Minibinder design against an Actinomycetes nucleoside deaminase

The binder covers a surface of Actinomycetes nucleoside deaminase formed by the N-terminus, several strands and their adjoining loops. This surface offers nonpolar side chains, exposed backbone groups and an acidic turn. All structures and binding effects described here are computed predictions, with no laboratory measurement behind them.

Target sequence: MAQVVRMAEENVARGQRPYAALVVADGDIVGEGVNTVLADGDPTAHAETQAVRDACARRGSRTLGGAHLISSCHPCVMCQAVTQLAGIGTVYYAGPCMSRSTVVRPDLTIELAAVPSAARPFELFEQTGLVLLDDPALT

Starting binder: SKREEFKAALENLLKDIETPPMERSVMVYFLKDYINEFEPHVGEDKLAAKAMDRLRELHDYAKARLKTISKEEIASRLREVIELIN

The two are predicted to dock like this:
Amino acid sequence: MAQVVRMAEENVARGQRPYAALVVADGDIVGEGVNTVLADGDPTAHAETQAVRDACARRGSRTLGGAHLISSCHPCVMCQAVTQLAGIGTVYYAGPCMSRSTVVRPDLTIELAAVPSAARPFELFEQTGLVLLDDPALT
Amino acid sequence: SKREEFKAALENLLKDIETPPMERSVMVYFLKDYINEFEPHVGEDKLAAKAMDRLRELHDYAKARLKTISKEEIASRLREVIELIN
């Protein structure tokens, strides 16, 4: 969890939203993503979605069987669907999100793997004055 | 202190291993993640350095035996590492 939280902090330092994700297989990182919704003007550019895309690109495959998603916070319903579409059955997250849906898709395991630092990216983001609530899909 | 942060991080990892159904490949990844996070900060602290050496040994042992090692063995060995910092 420490790396994904650090990635989220670094993303805030770049003027982006406080979110990062990793795809892990066999004890190794096989994909990485950060939130670029603000930079790209793309409401779907969530960290989890980008990590899945990156992992698929690295593997040369549409499927990530045997892999797991590591997220800085609880995935939204869109990213849950993306995760399942890639064949990932389990997500581990570091802490709650500030503005996300409480809907959980069936047949996806989502487990908290808490770390004390999980709140730091959100604390840093609050200092920027940027607003998370400008995304109507996440309010 | 960095020793207290290191100990707290390992204790949190142990809770995660023991409480939710965590996959062994994810446990091995998290061992490496905490090694990388704290290795630069161990410095001259002899207890933390000894615990870090044992943690590296646990990671390497578990990764080499990923298909056969039990979650209980990983948890038991991690508890032994934490005991070195007390």

In the starting model, the binder's second helix lays V26, Y29 and F30 across a largely nonpolar patch that includes target V24, I29, I70 and Y92. Farther along, binder D33 meets the target's N-terminal backbone, and E37 pairs with target R6. The loop before this helix runs beside target Y92, while the first and third helices reach target A113 and D28, respectively. Each design mutates the working design, meaning the best binder so far.

1. E23Y+Y34V is predicted to weaken binding. In the binder's loop, Y23 keeps the glutamate's contact with target H68 and its backbone hydrogen bond to target Y92, and also reaches target T90. In the second helix, V34 loses the tyrosine's faint contact with target V115. Either mutation could be responsible, and neither is kept.

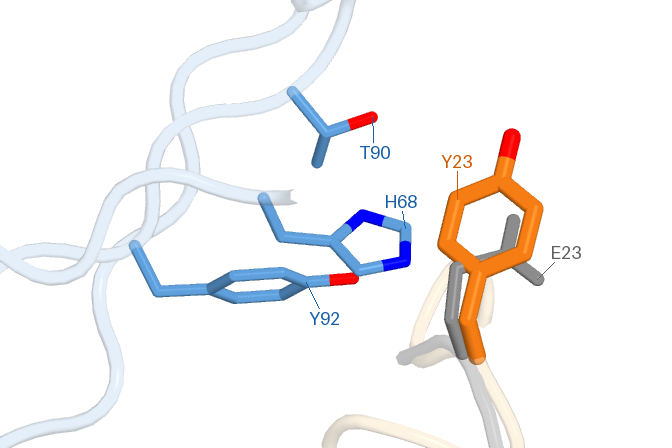
E23Y beside target H68, T90 and Y92, with the old side chain in gray, the new one in orange and target residues in blue. Dashes in these pictures mark polar contacts in a single prediction; some don't hold up in repeat predictions, and the text doesn't count them.

2. P20V+P21M is expected to enhance affinity greatly. Loop residue V20 rests against target E111, which the proline only grazes, and M21 retains the backbone hydrogen bond to target Y92. Binder N12 gains a hydrogen bond to the backbone of target A114, and binder S25 trades its bond to target H68 for bonds to the backbone of target D26 and G27. Removing the rigid prolines may let the binder settle more closely, though their separate effects are unknown. This becomes the working design.

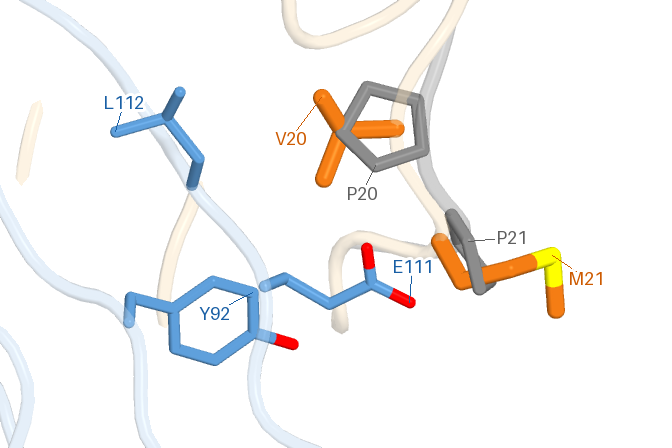
P20V+P21M with target Y92, E111 and L112.

3. With V26Q, computed binding goes down sharply. The valine, in the second helix, sits against target H68 and Y92, whereas the variant cannot be placed reliably. A longer, polar side chain probably fits poorly against these rings. V26 stays.

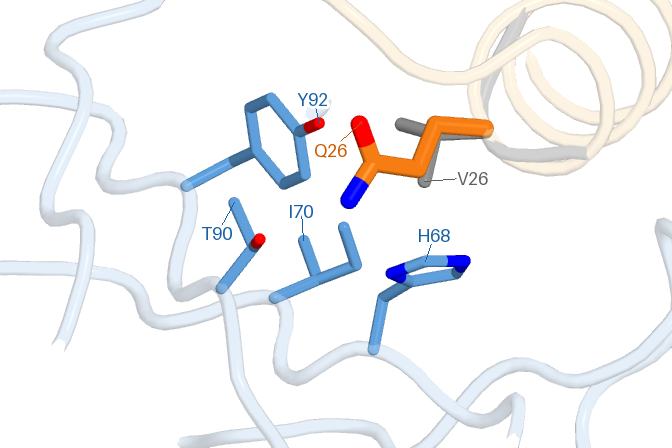
V26Q overlaid on the earlier pose, with target H68, I70, T90 and Y92.

4. M22F+L66Y leaves predicted binding about the same. Loop residue 22 goes from leaning on target Y92 to making a backbone hydrogen bond with it, while binder M21 and E23 lose theirs. In another loop, Y66 adds a hydrogen bond to the existing contact with target D26. Gains and losses may cancel, and the pair is not adopted.

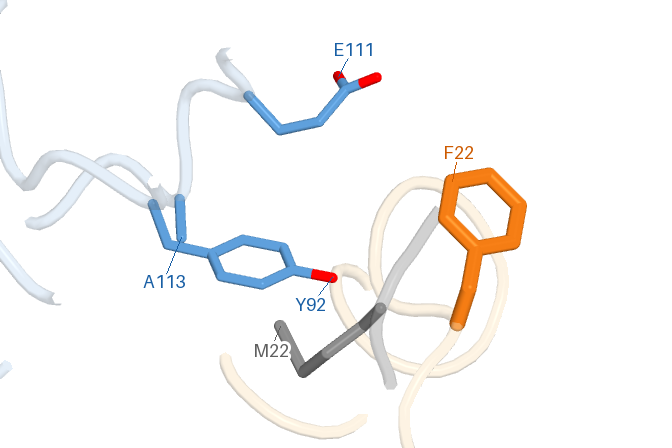
M22F near target Y92, E111 and A113.

5. K67H makes no appreciable difference to computed binding. Lysine and histidine alike only brush target D26 from this loop position, which suggests a peripheral role. The working design keeps K67.

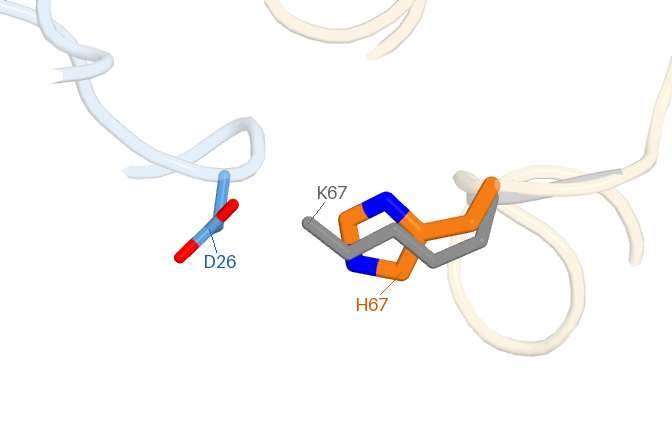
K67H beside target D26.

6. D33L is predicted to diminish binding severely. From the second helix, the aspartate hydrogen-bonds to the backbone of target M1, A2 and Q3; with leucine, no dependable binding arrangement emerges. A carboxylate suits the free backbone NH groups at the start of a helix, and leucine's inability to accept these bonds is a likely cause. D33 stays.

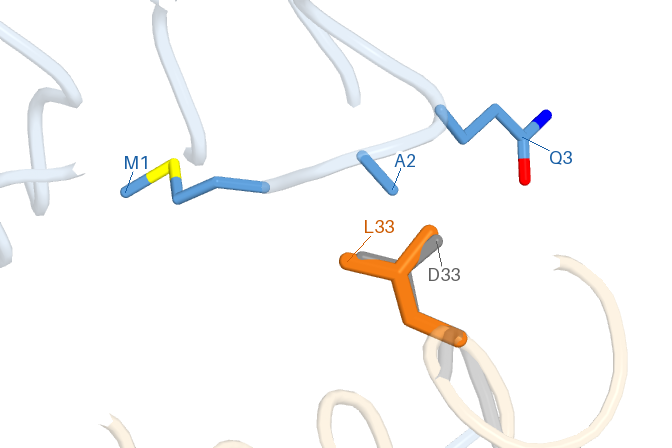
D33L superimposed on the earlier pose, with target M1, A2 and Q3.

7. Y29R+F30V is expected to reduce affinity greatly. In the working design's second helix, Y29 covers target V24, G27 and I29, and F30 meets target M1 and I70. The variant's placement is uncertain. Exchanging these rings for a charged and a smaller side chain plausibly spoils the nonpolar fit, and the pair is dropped.

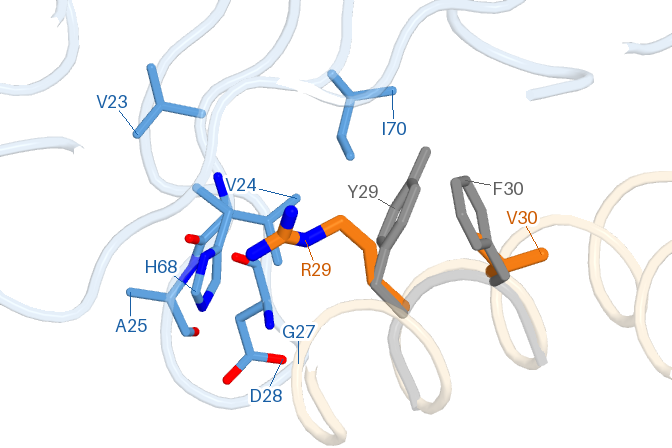
Y29R+F30V overlaid on the earlier pose, with target residues including V24, G27, H68 and I70.

8. D16R+Y29L sends computed binding steeply down. Beforehand, D16 in the first helix touches target A113 and Y29 lies over target V24 and I29; afterward, the model is too uncertain to assign contacts. Leucine may be a poor substitute for the broad ring, but the arginine could equally be responsible. Neither is retained.

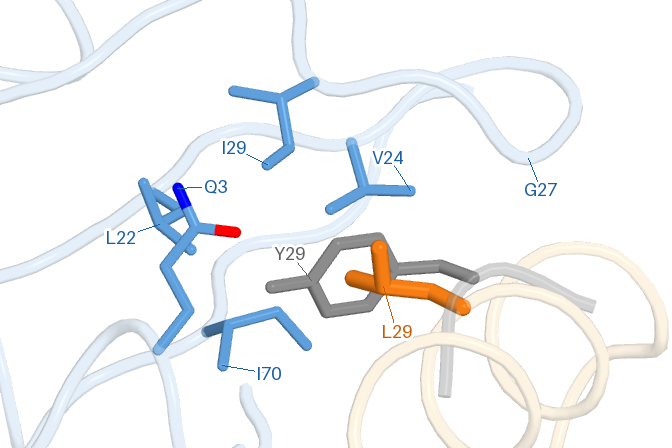
Y29L among target Q3, L22, V24, G27, I29 and I70.

9. N12S is predicted to weaken binding. At this first-helix position, both asparagine and serine hydrogen-bond to the backbone of target A114, so the contacts do not explain the loss. N12 stays.

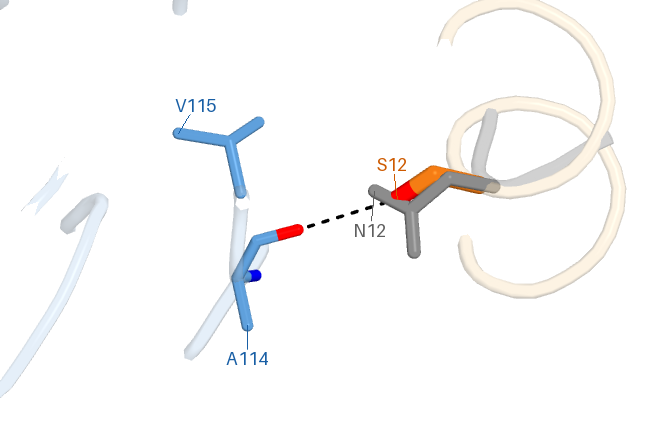
N12S next to target A114 and V115.

10. N12E+E23L is expected to reduce affinity by a wide margin. N12 normally bonds to the backbone of target A114, and E23 engages target H68 and Y92, but the variant has no well-defined position on the target. Added charge at 12 or lost polarity at 23 could matter. Both mutations are set aside.

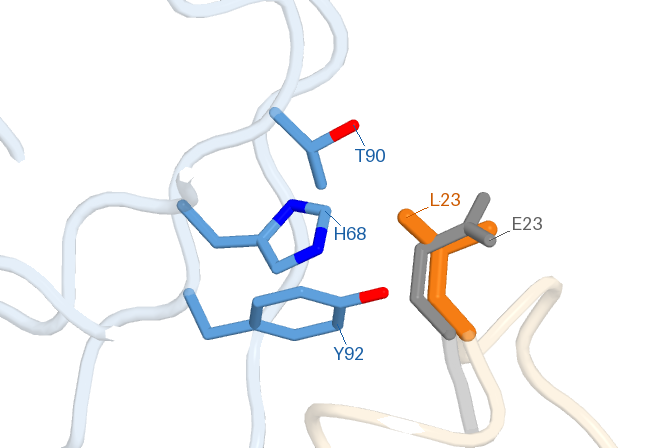
E23L with target H68, T90 and Y92.

11. Y29Q is predicted to weaken binding greatly. The tyrosine's contacts with target V24, G27 and I29 give way to a complex that cannot be modelled with confidence. This mutation isolates position 29, and suggests that a flexible amide cannot replace a ring over that nonpolar surface. Y29 stays.

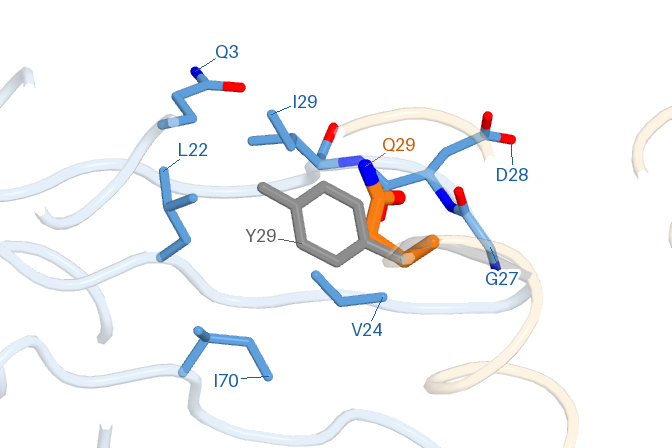
Y29Q placed on the earlier pose, with target residues including V24, G27, I29 and I70.

12. With E23Y+Y34I, computed binding goes down sharply. Y23 again adds target T90 to its contacts with target H68 and Y92, while I34 loses the tyrosine's light touch on target M1, A2 and V115. Binder S25 also rearranges its hydrogen bonds. As in design 1, a β-branched residue at 34 might unsettle the helix, but its effect cannot be separated from that of Y23. The working design is unchanged.

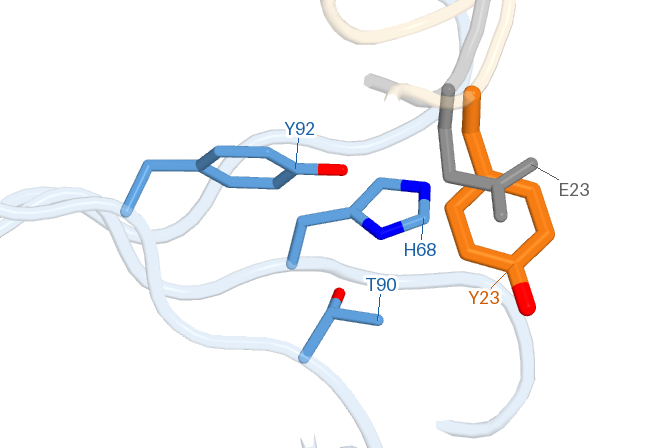
E23Y alongside target H68, T90 and Y92.

13. F30L leaves expected affinity essentially unchanged. Leucine keeps the contact with target M1 but loses target I70, and binder Y29 gains a hydrogen bond to target Q3. A smaller nonpolar side chain appears adequate here, though F30 is carried forward.

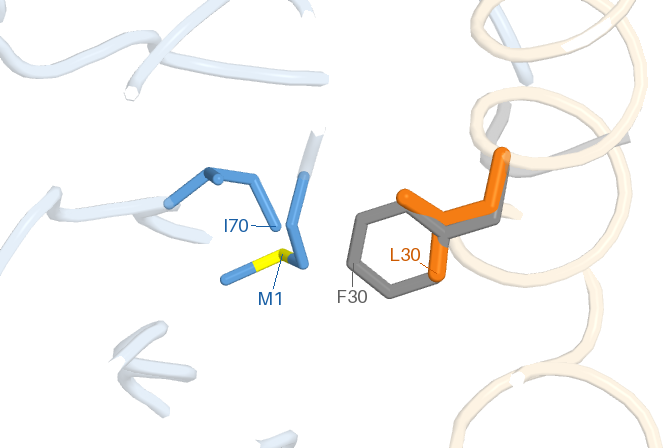
F30L beside target M1 and I70.

14. D16N is predicted to boost binding. Asparagine preserves the contact with target A113 and adds a hydrogen bond to the backbone of target A114. Similar in size to aspartate, but neutral and able to donate hydrogen bonds, it probably suits this exposed backbone better. N16 joins the working design.

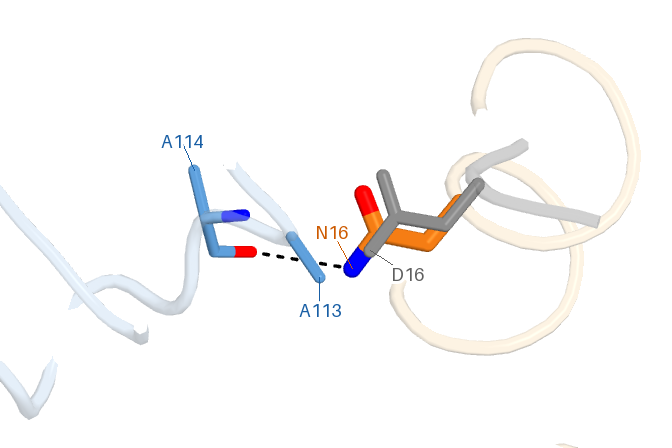
D16N with target A113 and A114.

15. N16F+D33F is expected to reduce affinity drastically. The original residues bond to target backbone, N16 at A114 and D33 at the N-terminus, and the variant yields no trustworthy placement. Phenylalanine's bulk and lack of polar groups could hurt at either site. Neither mutation is kept.

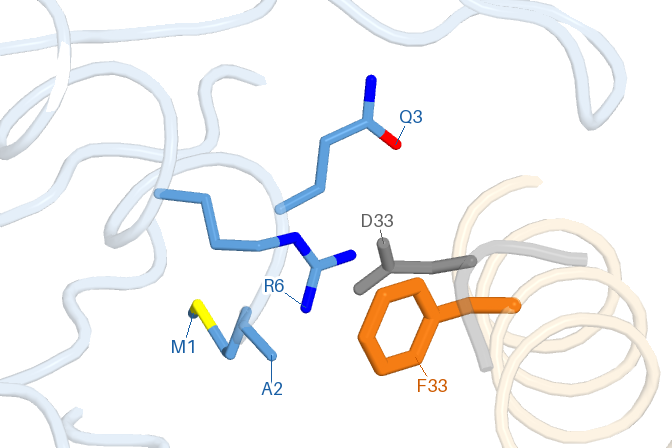
D33F near target M1, A2, Q3 and R6.

16. E23Q+D33G is predicted to diminish binding greatly. Q23 preserves the contacts with target H68 and Y92, but G33 makes no lasting contact, and binder Y34 and E37 both lose touch with target A2. This points toward the missing aspartate, although the mutations are not tested separately. The pair is discarded.

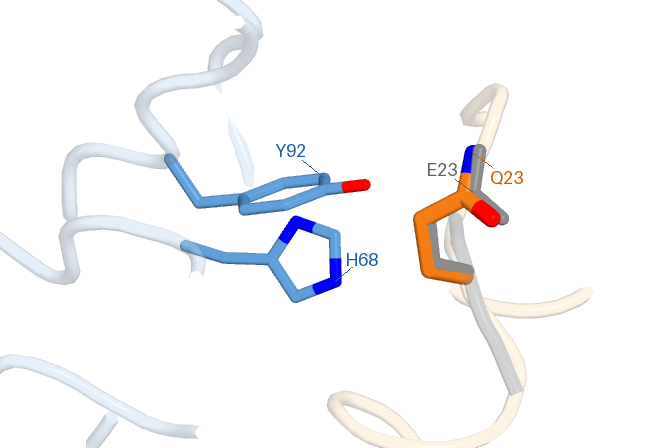
E23Q beside target H68 and Y92.

17. For M22A+D33N, computed binding goes far down. N33 still bonds to the backbone of target M1 and touches target Q3, but the bonds to target A2 and Q3 disappear. A22 takes over binder M21's backbone bond to target Y92, and binder V20 shifts from target Y92 and E111 to A113. Poorer capping of the target helix, the rearranged loop or both may be responsible. M22 and D33 stay.

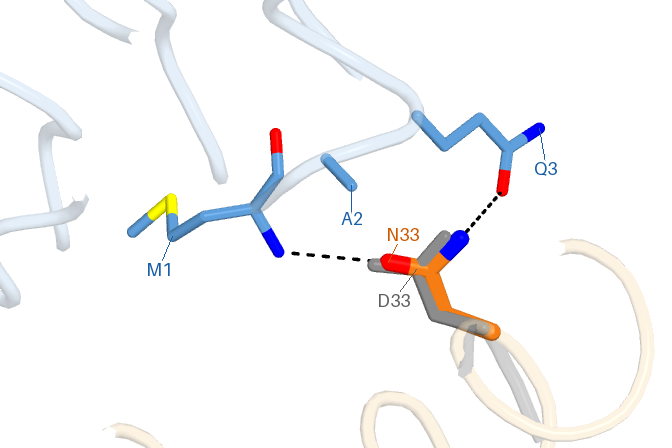
D33N with target M1, A2 and Q3.

18. N16Y is predicted to weaken binding. Tyrosine lies against target A113 and A114 and still bonds to the latter's backbone, but binder V20 loses target Y92 and binder Y34 loses target A2. The hydrogen bond alone seems insufficient, perhaps because the larger ring shifts how the binder sits. N16 is retained.

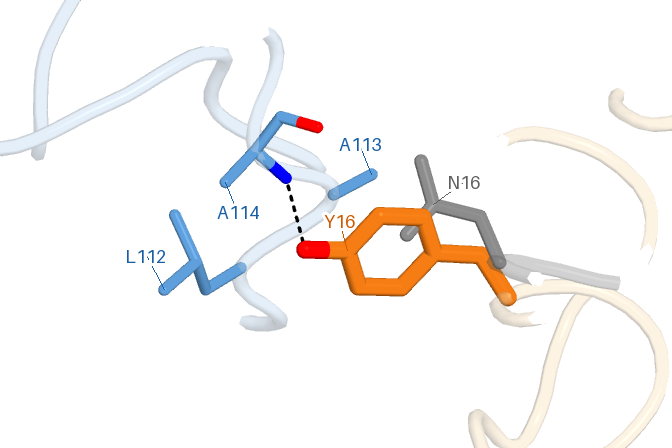
N16Y next to target L112, A113 and A114.

19. N12M+V26F is expected to reduce affinity greatly. M12 exchanges the hydrogen bond to target A114 for contacts with target V115 and P116. F26 keeps target Y92, leaves H68 and reaches M1, I70 and A113. Meanwhile, binder M22, F30 and Y34 lose target Y92, I70 and A2, respectively. The ring may crowd its neighbors, or the lost bond may matter. Neither mutation is adopted.

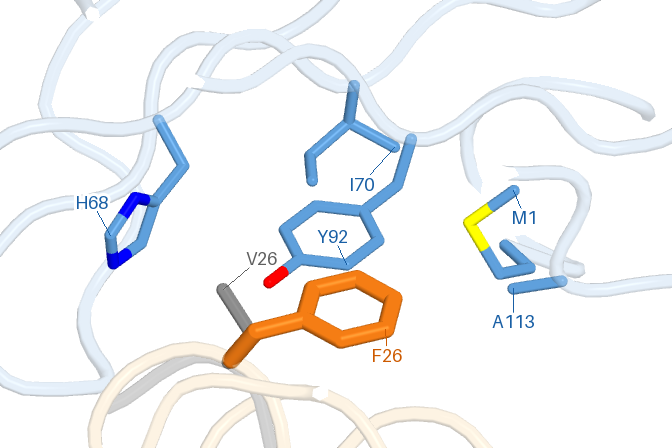
V26F among target M1, H68, I70, Y92 and A113.

The best binder overall is design 14, which carries P20V+P21M and D16N. Its interface is modelled with confidence, and it is predicted to bind far more strongly than the starting binder.

Final binder: SKREEFKAALENLLKNIETVMMERSVMVYFLKDYINEFEPHVGEDKLAAKAMDRLRELHDYAKARLKTISKEEIASRLREVIELIN

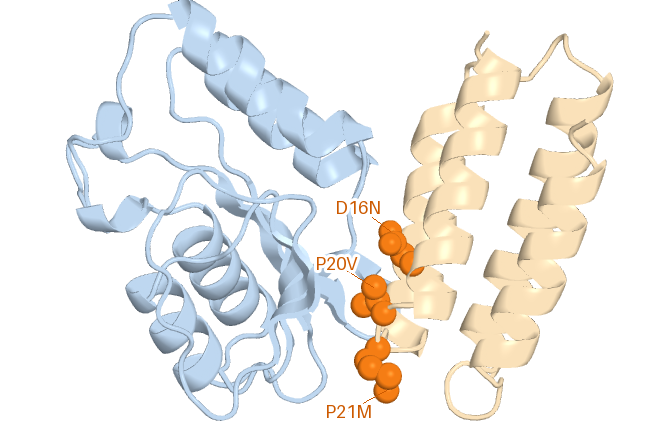
The final complex, with the target in pale blue, the binder in pale orange and side chains that differ from the start as orange spheres.

The predictions favor a second helix that covers the target's nonpolar patch and caps its N-terminal helix. That means a compact valine at binder position 26 against target H68 and Y92, tyrosine at 29 over target V24, G27 and I29, and aspartate at 33 facing the backbone of target M1 through Q3. Binder position 30 accepts phenylalanine or leucine. Salt bridges from binder E37 and K63 to target R6 and D28 flank the site, though their contributions are untested.

In the binder's first helix, the models prefer asparagines at 12 and 16, both bonding to the backbone of target A114. In the following loop they prefer V20 and M21 to the proline pair, with backbone bonds to target Y92 preserved. Mutations tried at binder positions 22, 66 and 67 bring no predicted gain. The predictions argue against glutamine at 26 or 29, replacing D33, serine at 12, bulky residues at 16, and combining Y23 with a β-branched residue at 34.